# A nanobody against Staphylococcus general stress protein 13

The target, general stress protein 13 or possibly one domain of it: MNNYKIGQHIKVRVTGIQPYGAFVETPNHTEGLIHISEIMDDYVHNLKKFLSEGQIVKAKILSIDDEGKLNLSLKDNDYFKIMSVRRKNNQY

The starting nanobody (VHH): QVQLQESGGGLVQAGGSLRLSCAASAALSRFEVMGWYRQAPGKERAAAAAAFRDGKTWAADSVKGRFTISRDNAKNTVYLQMNSLKPEDTAVYYCAANLRSSFRDQYWGQGTQVTVSS

Structure prediction before any mutation:
Amino acid sequence: MNNYKIGQHIKVRVTGIQPYGAFVETPNHTEGLIHISEIMDDYVHNLKKFLSEGQIVKAKILSIDDEGKLNLSLKDNDYFKIMSVRRKNNQY
Amino acid sequence: QVQLQESGGGLVQAGGSLRLSCAASAALSRFEVMGWYRQAPGKERAAAAAAFRDGKTWAADSVKGRFTISRDNAKNTVYLQMNSLKPEDTAVYYCAANLRSSFRDQYWGQGTQVTVSS
């Protein structure tokens, strides 16, 4: 059941959004957390502009704790990589 | 059931400092995230600072550089050191925590008033 591996990319559903990160859940109901520092390379003022509750995102597993909970990253996600580059290039 | 109890609030002059404490009835290793929220009159409750089990911390832009969150595992207590206080920091401060066993299980303290006079 808990066959997740560090470095694996998986689809997760956003279950809650906080200024410091997003809580997520796998299809098998494994809980995870995506720290705000793992969503984009730069500071994000309002995470709700980039993520919505119920949204499915592909995230990379950074670690798995002794209860099987996941710490994940969106930095390798093509959508969020594009959004990070656009923010840097939109220097007015 | 986990209980969280805040202390350390009070009246302080602008430019002053306070340290808030949040004592937990369980070991801090049971929480994935612990943090401080604040609610100013007429405003929504907002996260001010958070500490993660892996050692990372976060602070809102409005308090970054002035507020520092820390923990004392032996005392099951999380602290918020608030420096260079401003009148706009006036709020009720709440301690909150999410369990490792279920991230959706969030516990809240009763709140402690912080009032910063100009």
């Amino acid at each position: 059941m808990n066959n997740y591996k560090i470095g694996q990319h998986i689809k997760v559903r956003v279950t809650g959004i906080q200024p410091y990160g997003a809580f997520v859940e796998t299809p098998n109901h494994t809980e995870g957390l995506i720290h705000i520092s793992e969503i984009m390379d730069d500071y994000v003022h309002n995470l709700k502009k980039f993520l919505s509750e119920g949204q499915i995102v592909k995230a990379k597993i950074l670690s798995i704790d002794d209860e099987g909970k996941l710490n994940l990253s969106l930095k390798d996600n093509d959508y969020f990589k594009i959004m990070s580059v656009r923010r840097k290039n939109n220097q007015y | 059931q986990v209980q969280l109890q805040e202390s350390g609030g009070g009246l302080v002059q602008a430019g002053g400092s306070l340290r808030l404490s949040c004592a937990a009835s369980a070991a801090l290793s049971r929480f994935e995230v612990m943090g401080w929220y604040r609610q100013a009159p007429g405003k929504e409750r907002a996260a001010a600072a958070a500490a993660f089990r892996d050692g990372k911390t976060w602070a809102a832009d409005s308090v970054k550089g002035r507020f520092t969150i820390s923990r004392d595992n032996a005392k099951n207590t999380v602290y918020l050191q608030m420096n260079s206080l401003k009148p706009e920091d006036t709020a009720v401060y709440y301690c909150a925590a999410n369990l490792r066993s279920s991230f959706r299980d969030q516990y809240w303290g009763q709140g402690t008033q912080v009032t910063v006079s100009s």

Residues are numbered sequentially along each chain, not by an antibody scheme. All structures and binding effects described here were predicted, not measured.

The site on the target combined a loop bearing P19 and Y20, strands presenting F23, L33 and H35, and a charged stretch from D65 to K69. In the starting model, binder V33, A50, F52 and W58 gathered around target Y20. F103, in the binder's third variable loop (CDR3), lay against target F23 and L33, while binder R53 and R100 formed salt bridges with the acidic stretch. Each candidate was made from the running best and compared with it.

## 1. R53Y and D54N

As I read the predictions, R53Y with D54N was a gain for binding. In CDR2, R53 had formed a salt bridge with target D65, whereas tyrosine only brushed D65 and D66. D54 had lacked a steady partner, but asparagine hydrogen-bonded to target N71. Elsewhere, binder V33 gained contact with target F23. Removing a negative charge near an acidic patch may have helped, though neither replacement was tested alone. Both were carried forward.

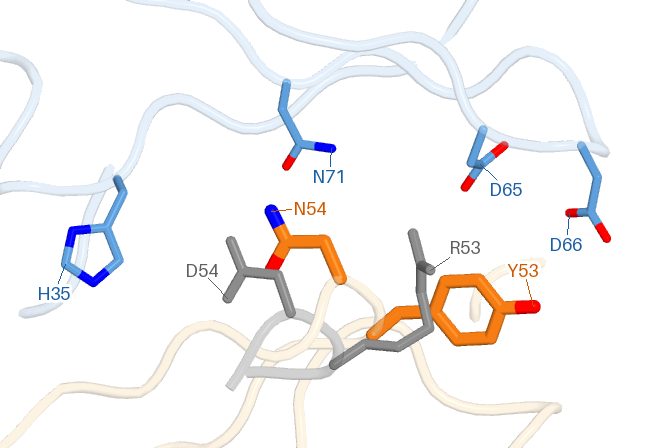
R53Y and D54N with target H35, D65, D66 and N71; old side chains are gray, new ones orange and target residues blue. These views use one predicted model apiece and draw its polar contacts as dashes; the discussion ignores those that don't recur across predictions.

## 2. N54E

The N54E variant was predicted to lose affinity. The hydrogen bond from this CDR2 position to target N71 dwindled to a glancing contact, and binder R100 lost a salt bridge to target E67. Glutamate is longer than asparagine and restores the negative charge, either of which could have suited this spot poorly. N54 stayed.

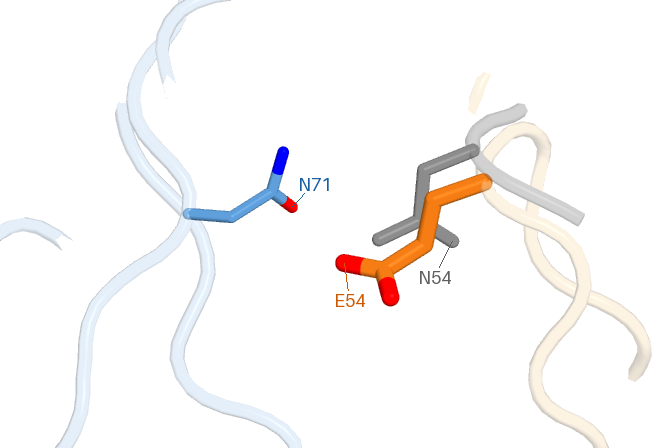
N54E beside target N71.

## 3. S101A

Our calculations indicated that S101A disfavored complex formation. This CDR3 serine had only grazed target E31 and K69. Alanine gained a backbone hydrogen bond to K69, but binder W58 lost contact with target Y43, and binder R104 lost its hydrogen bond to the backbone of target T15. Perhaps the serine hydroxyl helped shape the loop. S101 was retained.

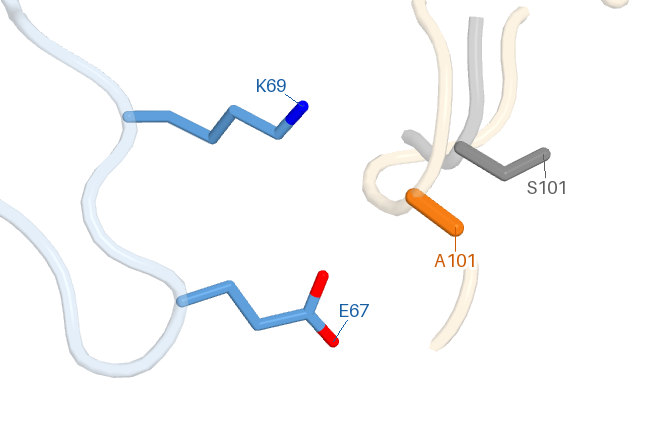
S101A with target E67 and K69.

## 4. R30S and Q106R

With R30S and Q106R, predicted affinity improved. Position 30 in CDR1 had no stable contact before or after, while position 106 in CDR3 went from none to a light touch on target Q18. The same W58 and R104 contacts disappeared as in candidate 3, so their loss was a poor guide to the outcome. The contacts did not explain this gain or show which replacement supplied it. Both joined the running best.

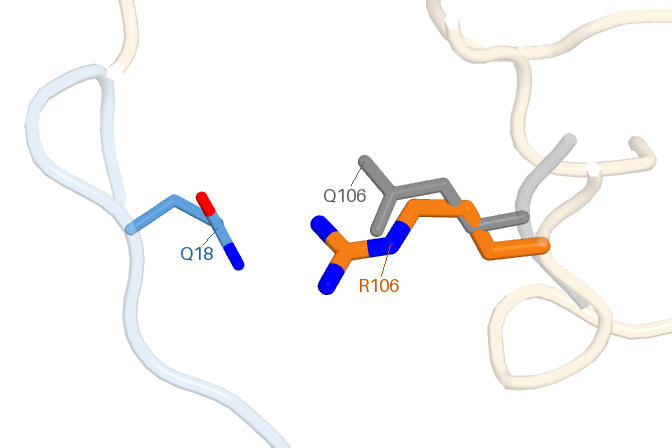
Q106R near target Q18.

## 5. R100K

For R100K, the computed consequence was a large loss of binding. In CDR3, R100 had formed salt bridges with target D65, D66 and E67, and a backbone hydrogen bond to K69. With lysine, the complex could not be modelled reliably. Charge alone was evidently insufficient: arginine's longer reach and broad guanidinium group probably let it engage neighbouring carboxylates together. R100 remained.

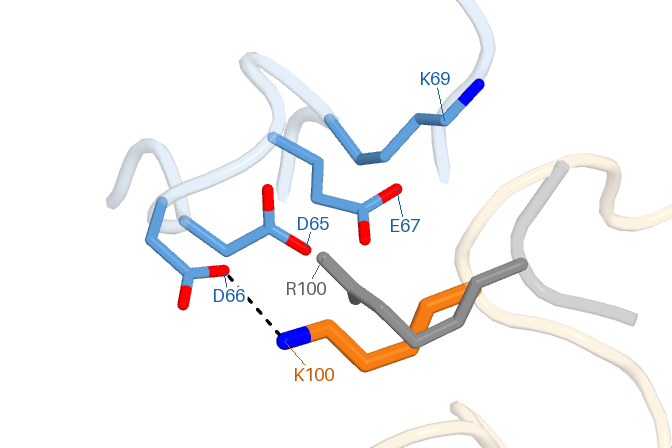
R100K with target D65, D66, E67 and K69.

## 6. S29F and R106Q

I read S29F with R106Q as a predicted loss for binding. Neither serine nor phenylalanine at CDR1 position 29 held a target contact, and reverting position 106 removed its light touch on target Q18. Binder N54 also lost its hydrogen bond to target N71, and binder R100 its links to target E67 and K69. Either replacement could have shifted the fit, and neither was kept.

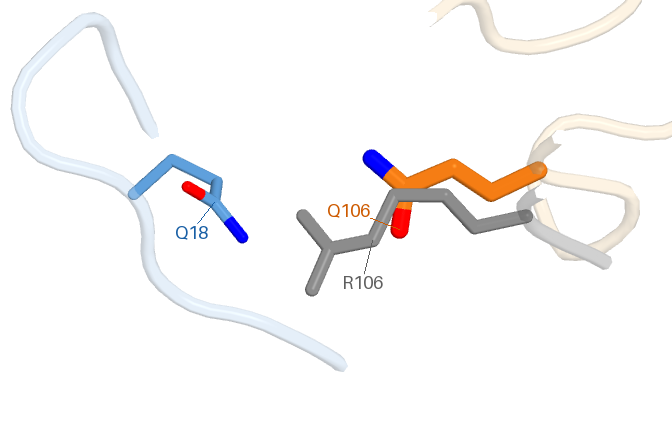
R106Q near target Q18.

## 7. V33T and S102A

The variant carrying V33T and S102A was expected to lose much of its affinity. V33 in CDR1 had rested against target Y20 and F23, while S102 in CDR3 had skimmed target E31. No dependable binding arrangement emerged afterwards. Threonine brings a hydroxyl to an aromatic surface, and alanine removes one near an acid, so either could have been responsible. Both were dropped.

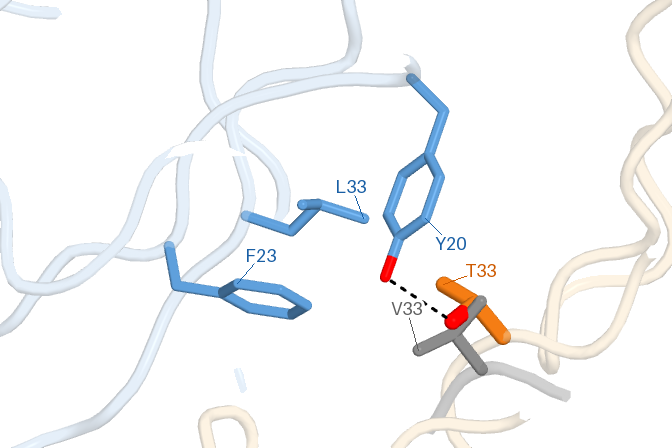
V33T with target Y20, F23 and L33.

## 8. F52G and F103W

The calculations indicated that F52G with F103W strongly disfavored the complex. F52 in CDR2 had covered target Y20, L33 and H35. F103 in CDR3 had lain against target F23, E31, G32 and K69, its backbone hydrogen-bonding to E31. The new model was too uncertain to assign contacts. Glycine may have left a cavity, or tryptophan may have crowded its site. Both phenylalanines stayed.

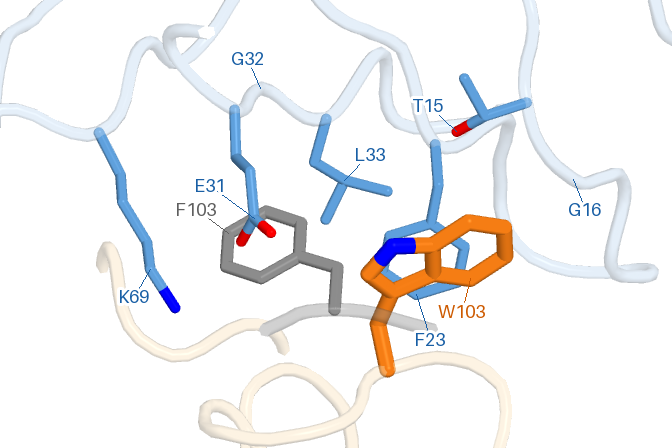
F103W among target F23, E31, G32, L33 and K69.

## 9. S102T

With S102T, modelled affinity rose. Threonine touched target E31 as lightly as serine had, but its CDR3 neighbour F103 regained contact with target L33, and binder R104 recovered its hydrogen bond to target T15. Binder K56 lost a salt bridge to target E38. Threonine keeps the hydroxyl and adds a branch near the backbone, which may have steadied the loop. It was carried forward.

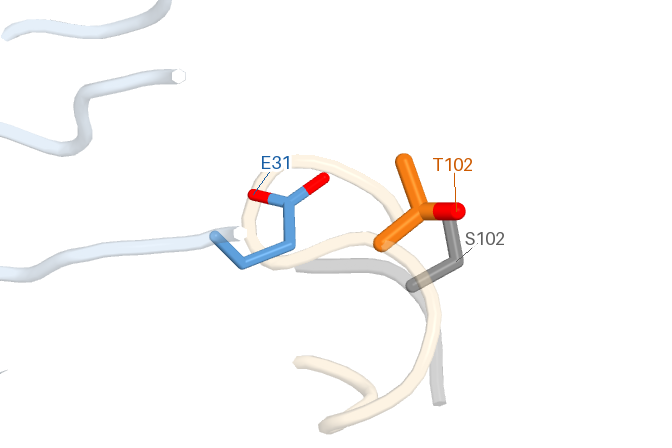
S102T beside target E31.

## 10. V33Y and N54T

For V33Y with N54T, the predicted result was a steep drop in binding. Binder V33 had nestled against target Y20 and F23, whereas binder N54 by now only brushed target N71. The variant could not be placed on the target with confidence. A tyrosine too large for valine's space seemed the likelier cause, but the pairing left that unproven. The running best stood.

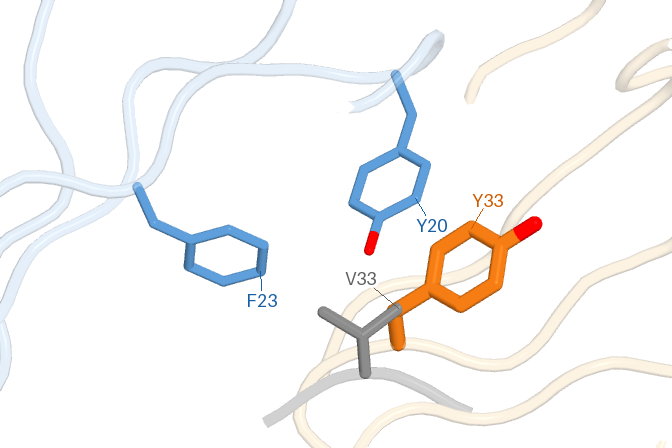
V33Y with target Y20 and F23.

## 11. S29L

Going by the model, S29L was a large loss for binding. Neither residue at this CDR1 position made lasting contact with the target. However, binder Y53 lost its contacts with target D65 and D66, and binder K56 its hydrogen bond to target S37. A bulky hydrophobic residue might have rearranged CDR1, as phenylalanine might have in candidate 6, but the contacts offered no direct explanation. S29 was retained.

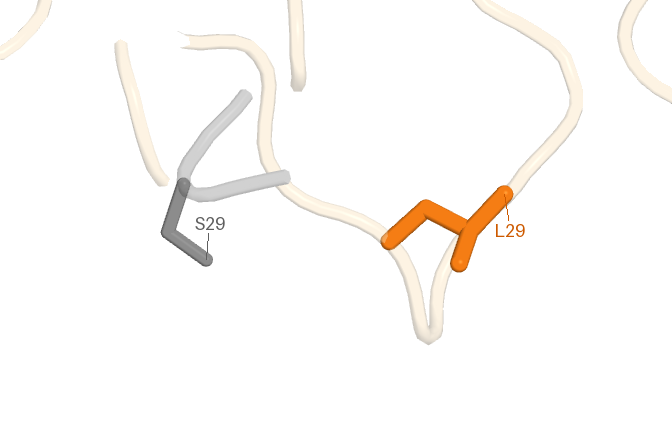
S29L, with the old binder laid onto the new pose and no target residue close enough to draw.

## 12. L28G

The L28G variant was predicted to gain affinity. This CDR1 position also stayed clear of the target before and after. Binder Y53 again lost its contacts with target D65 and D66, suggesting that they were dispensable, and binder R104 let go of target T15. Glycine may have allowed a more comfortable loop shape, though the contacts did not account for the gain. G28 was carried forward.

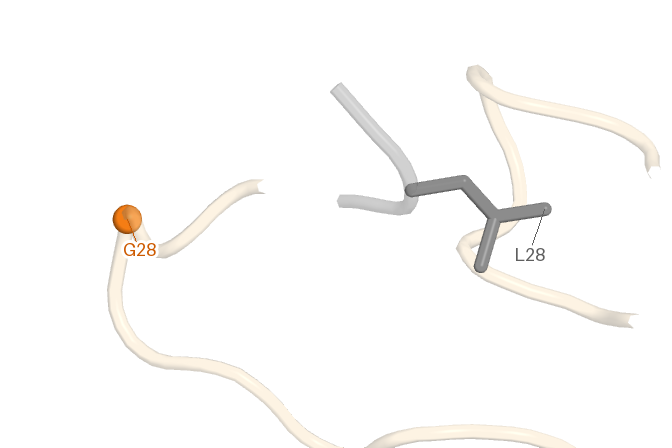
L28G, with the old binder superimposed on the new pose and no target residue near enough to show.

## 13. A50L

Our calculations indicated that A50L heavily disfavored complex formation. A50 in CDR2 had sat against target Y20, and leucine yielded no trustworthy model of the complex. The tyrosine ring probably occupied space that a small side chain left open, so extra hydrophobic bulk would have obstructed it. A50 stayed.

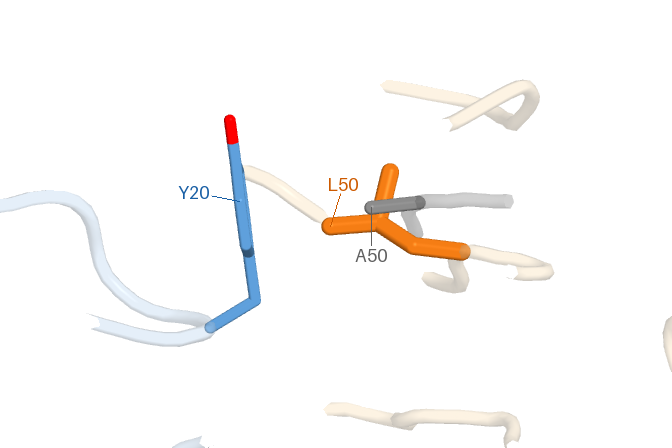
A50L beside target Y20.

## 14. F52L and N54S

With F52L and N54S, both in CDR2, computed affinity fell sharply. Leucine kept phenylalanine's contacts with target L33 and H35 but lost Y20, while serine grazed target N71 just as asparagine had. Binder F103 also lost target L33. New polar contacts with target E38, Y43 and H45 did not compensate. An aromatic ring reaching Y20 probably mattered, although N54S could have contributed. Neither replacement was kept.

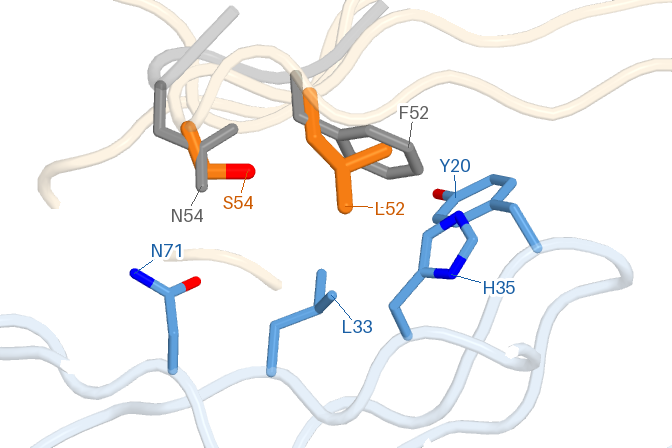
F52L and N54S with target Y20, L33, H35 and N71.

## 15. R100S and S101N

For R100S with S101N, the modelled consequence was a severe loss of binding. In CDR3, R100 had bridged to target D65 and E67 and hydrogen-bonded through its backbone to K69, while S101 had made only passing contacts. No reliable placement was found. Serine lacks both arginine's charge and its reach, which fitted the R100K result, though S101N was not tested separately. Both were discarded.

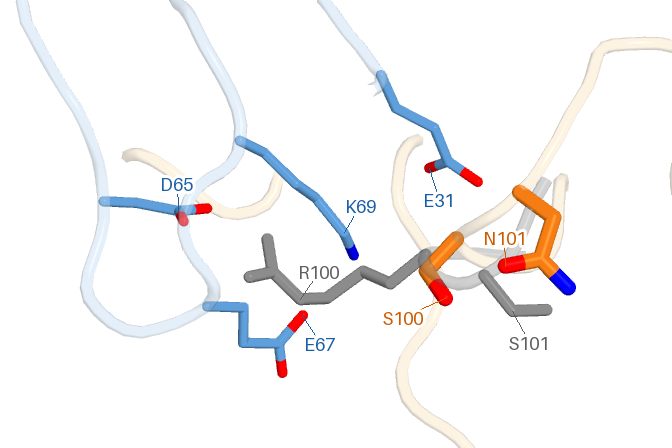
R100S and S101N with target E31, D65, E67 and K69.

## 16. V33W and F52W

As I read it, V33W with F52W was a large predicted loss for binding. Binder V33 and F52 had shared target Y20, with V33 also meeting target F23, and F52 meeting target L33 and H35. The variant's position on the target was left uncertain. Enlarging both residues around the same ring may have overfilled the interface. The running best was unchanged.

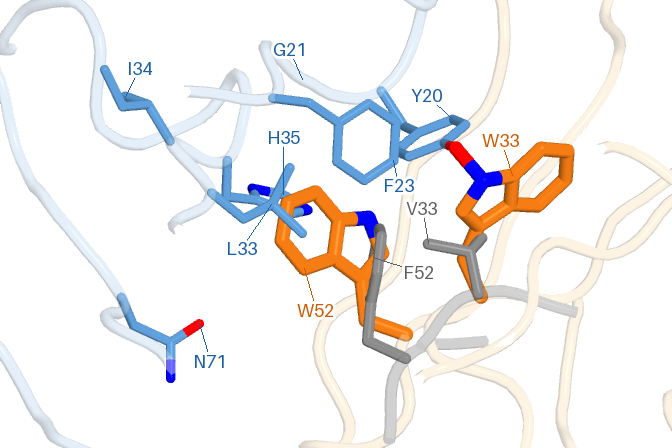
V33W and F52W with target Y20, F23, L33 and H35.

## 17. A50G and F103G

The variant with A50G and F103G was expected to bind far more weakly. Binder A50 had touched target Y20, and binder F103 had spread across target F23, E31, G32, L33 and K69. No convincing complex was obtained. Losing the phenyl ring removed much more surface than losing alanine's methyl group, making it the likelier cause, though this pair could not establish that. Neither was adopted.

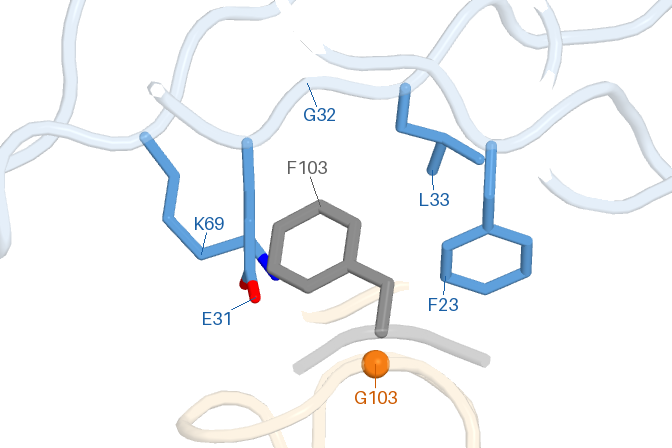
F103G with target F23, E31, G32, L33 and K69.

## 18. T102A

The calculations indicated that T102A strongly disfavored the complex. Alanine still skimmed target E31, yet on either side of it in CDR3, R100 lost its salt bridge to target E67 and F103 its contact with target L33. Together with S102T, this suggested that threonine's hydroxyl and branching helped position those neighbours. T102 stayed.

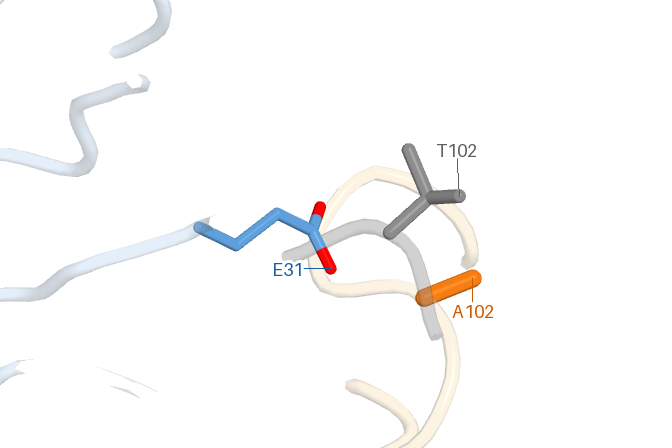
T102A beside target E31.

## What this target wants from a binder

The overall best was candidate 12: QVQLQESGGGLVQAGGSLRLSCAASAAGSSFEVMGWYRQAPGKERAAAAAAFYNGKTWAADSVKGRFTISRDNAKNTVYLQMNSLKPEDTAVYYCAANLRSTFRDRYWGQGTQVTVSS

It carried L28G, R30S, R53Y, D54N, S102T and Q106R, and was predicted to bind far better than the start, with a confidently modelled interface. Of the replaced residues, only R106 made a firm contact in that model, a hydrogen bond to target Q18.

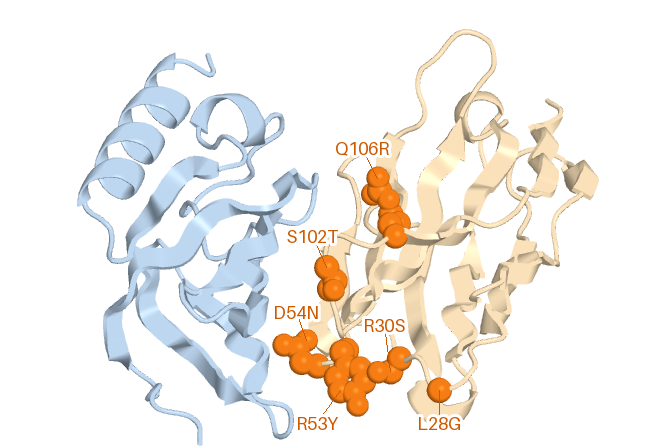
The whole final complex, with the target pale blue, the binder pale orange and side chains that differ from the start as orange spheres.

The predictions favored a closely fitted hydrophobic surface around target P19, Y20, F23, L33 and H35. On the binder, that meant a small alanine at 50, a compact valine at 33 and phenylalanines at 52 and 103, although the evidence for 33, 52 and 103 came only from paired replacements. Binder Y37, A47, K56, T57, W58 and N98 completed the interface but were never varied.

Against target D65 and E67, the predictions favored arginine at binder position 100, followed by serine at 101 and threonine at 102, probably to support the loop. They also preferred neutral asparagine to glutamate at 54, and small residues at 28 and 29, away from the target. The changes they argued against were added bulk around target Y20, resizing either phenylalanine, treating lysine as equivalent to R100, and removing the hydroxyl-bearing residues between R100 and F103.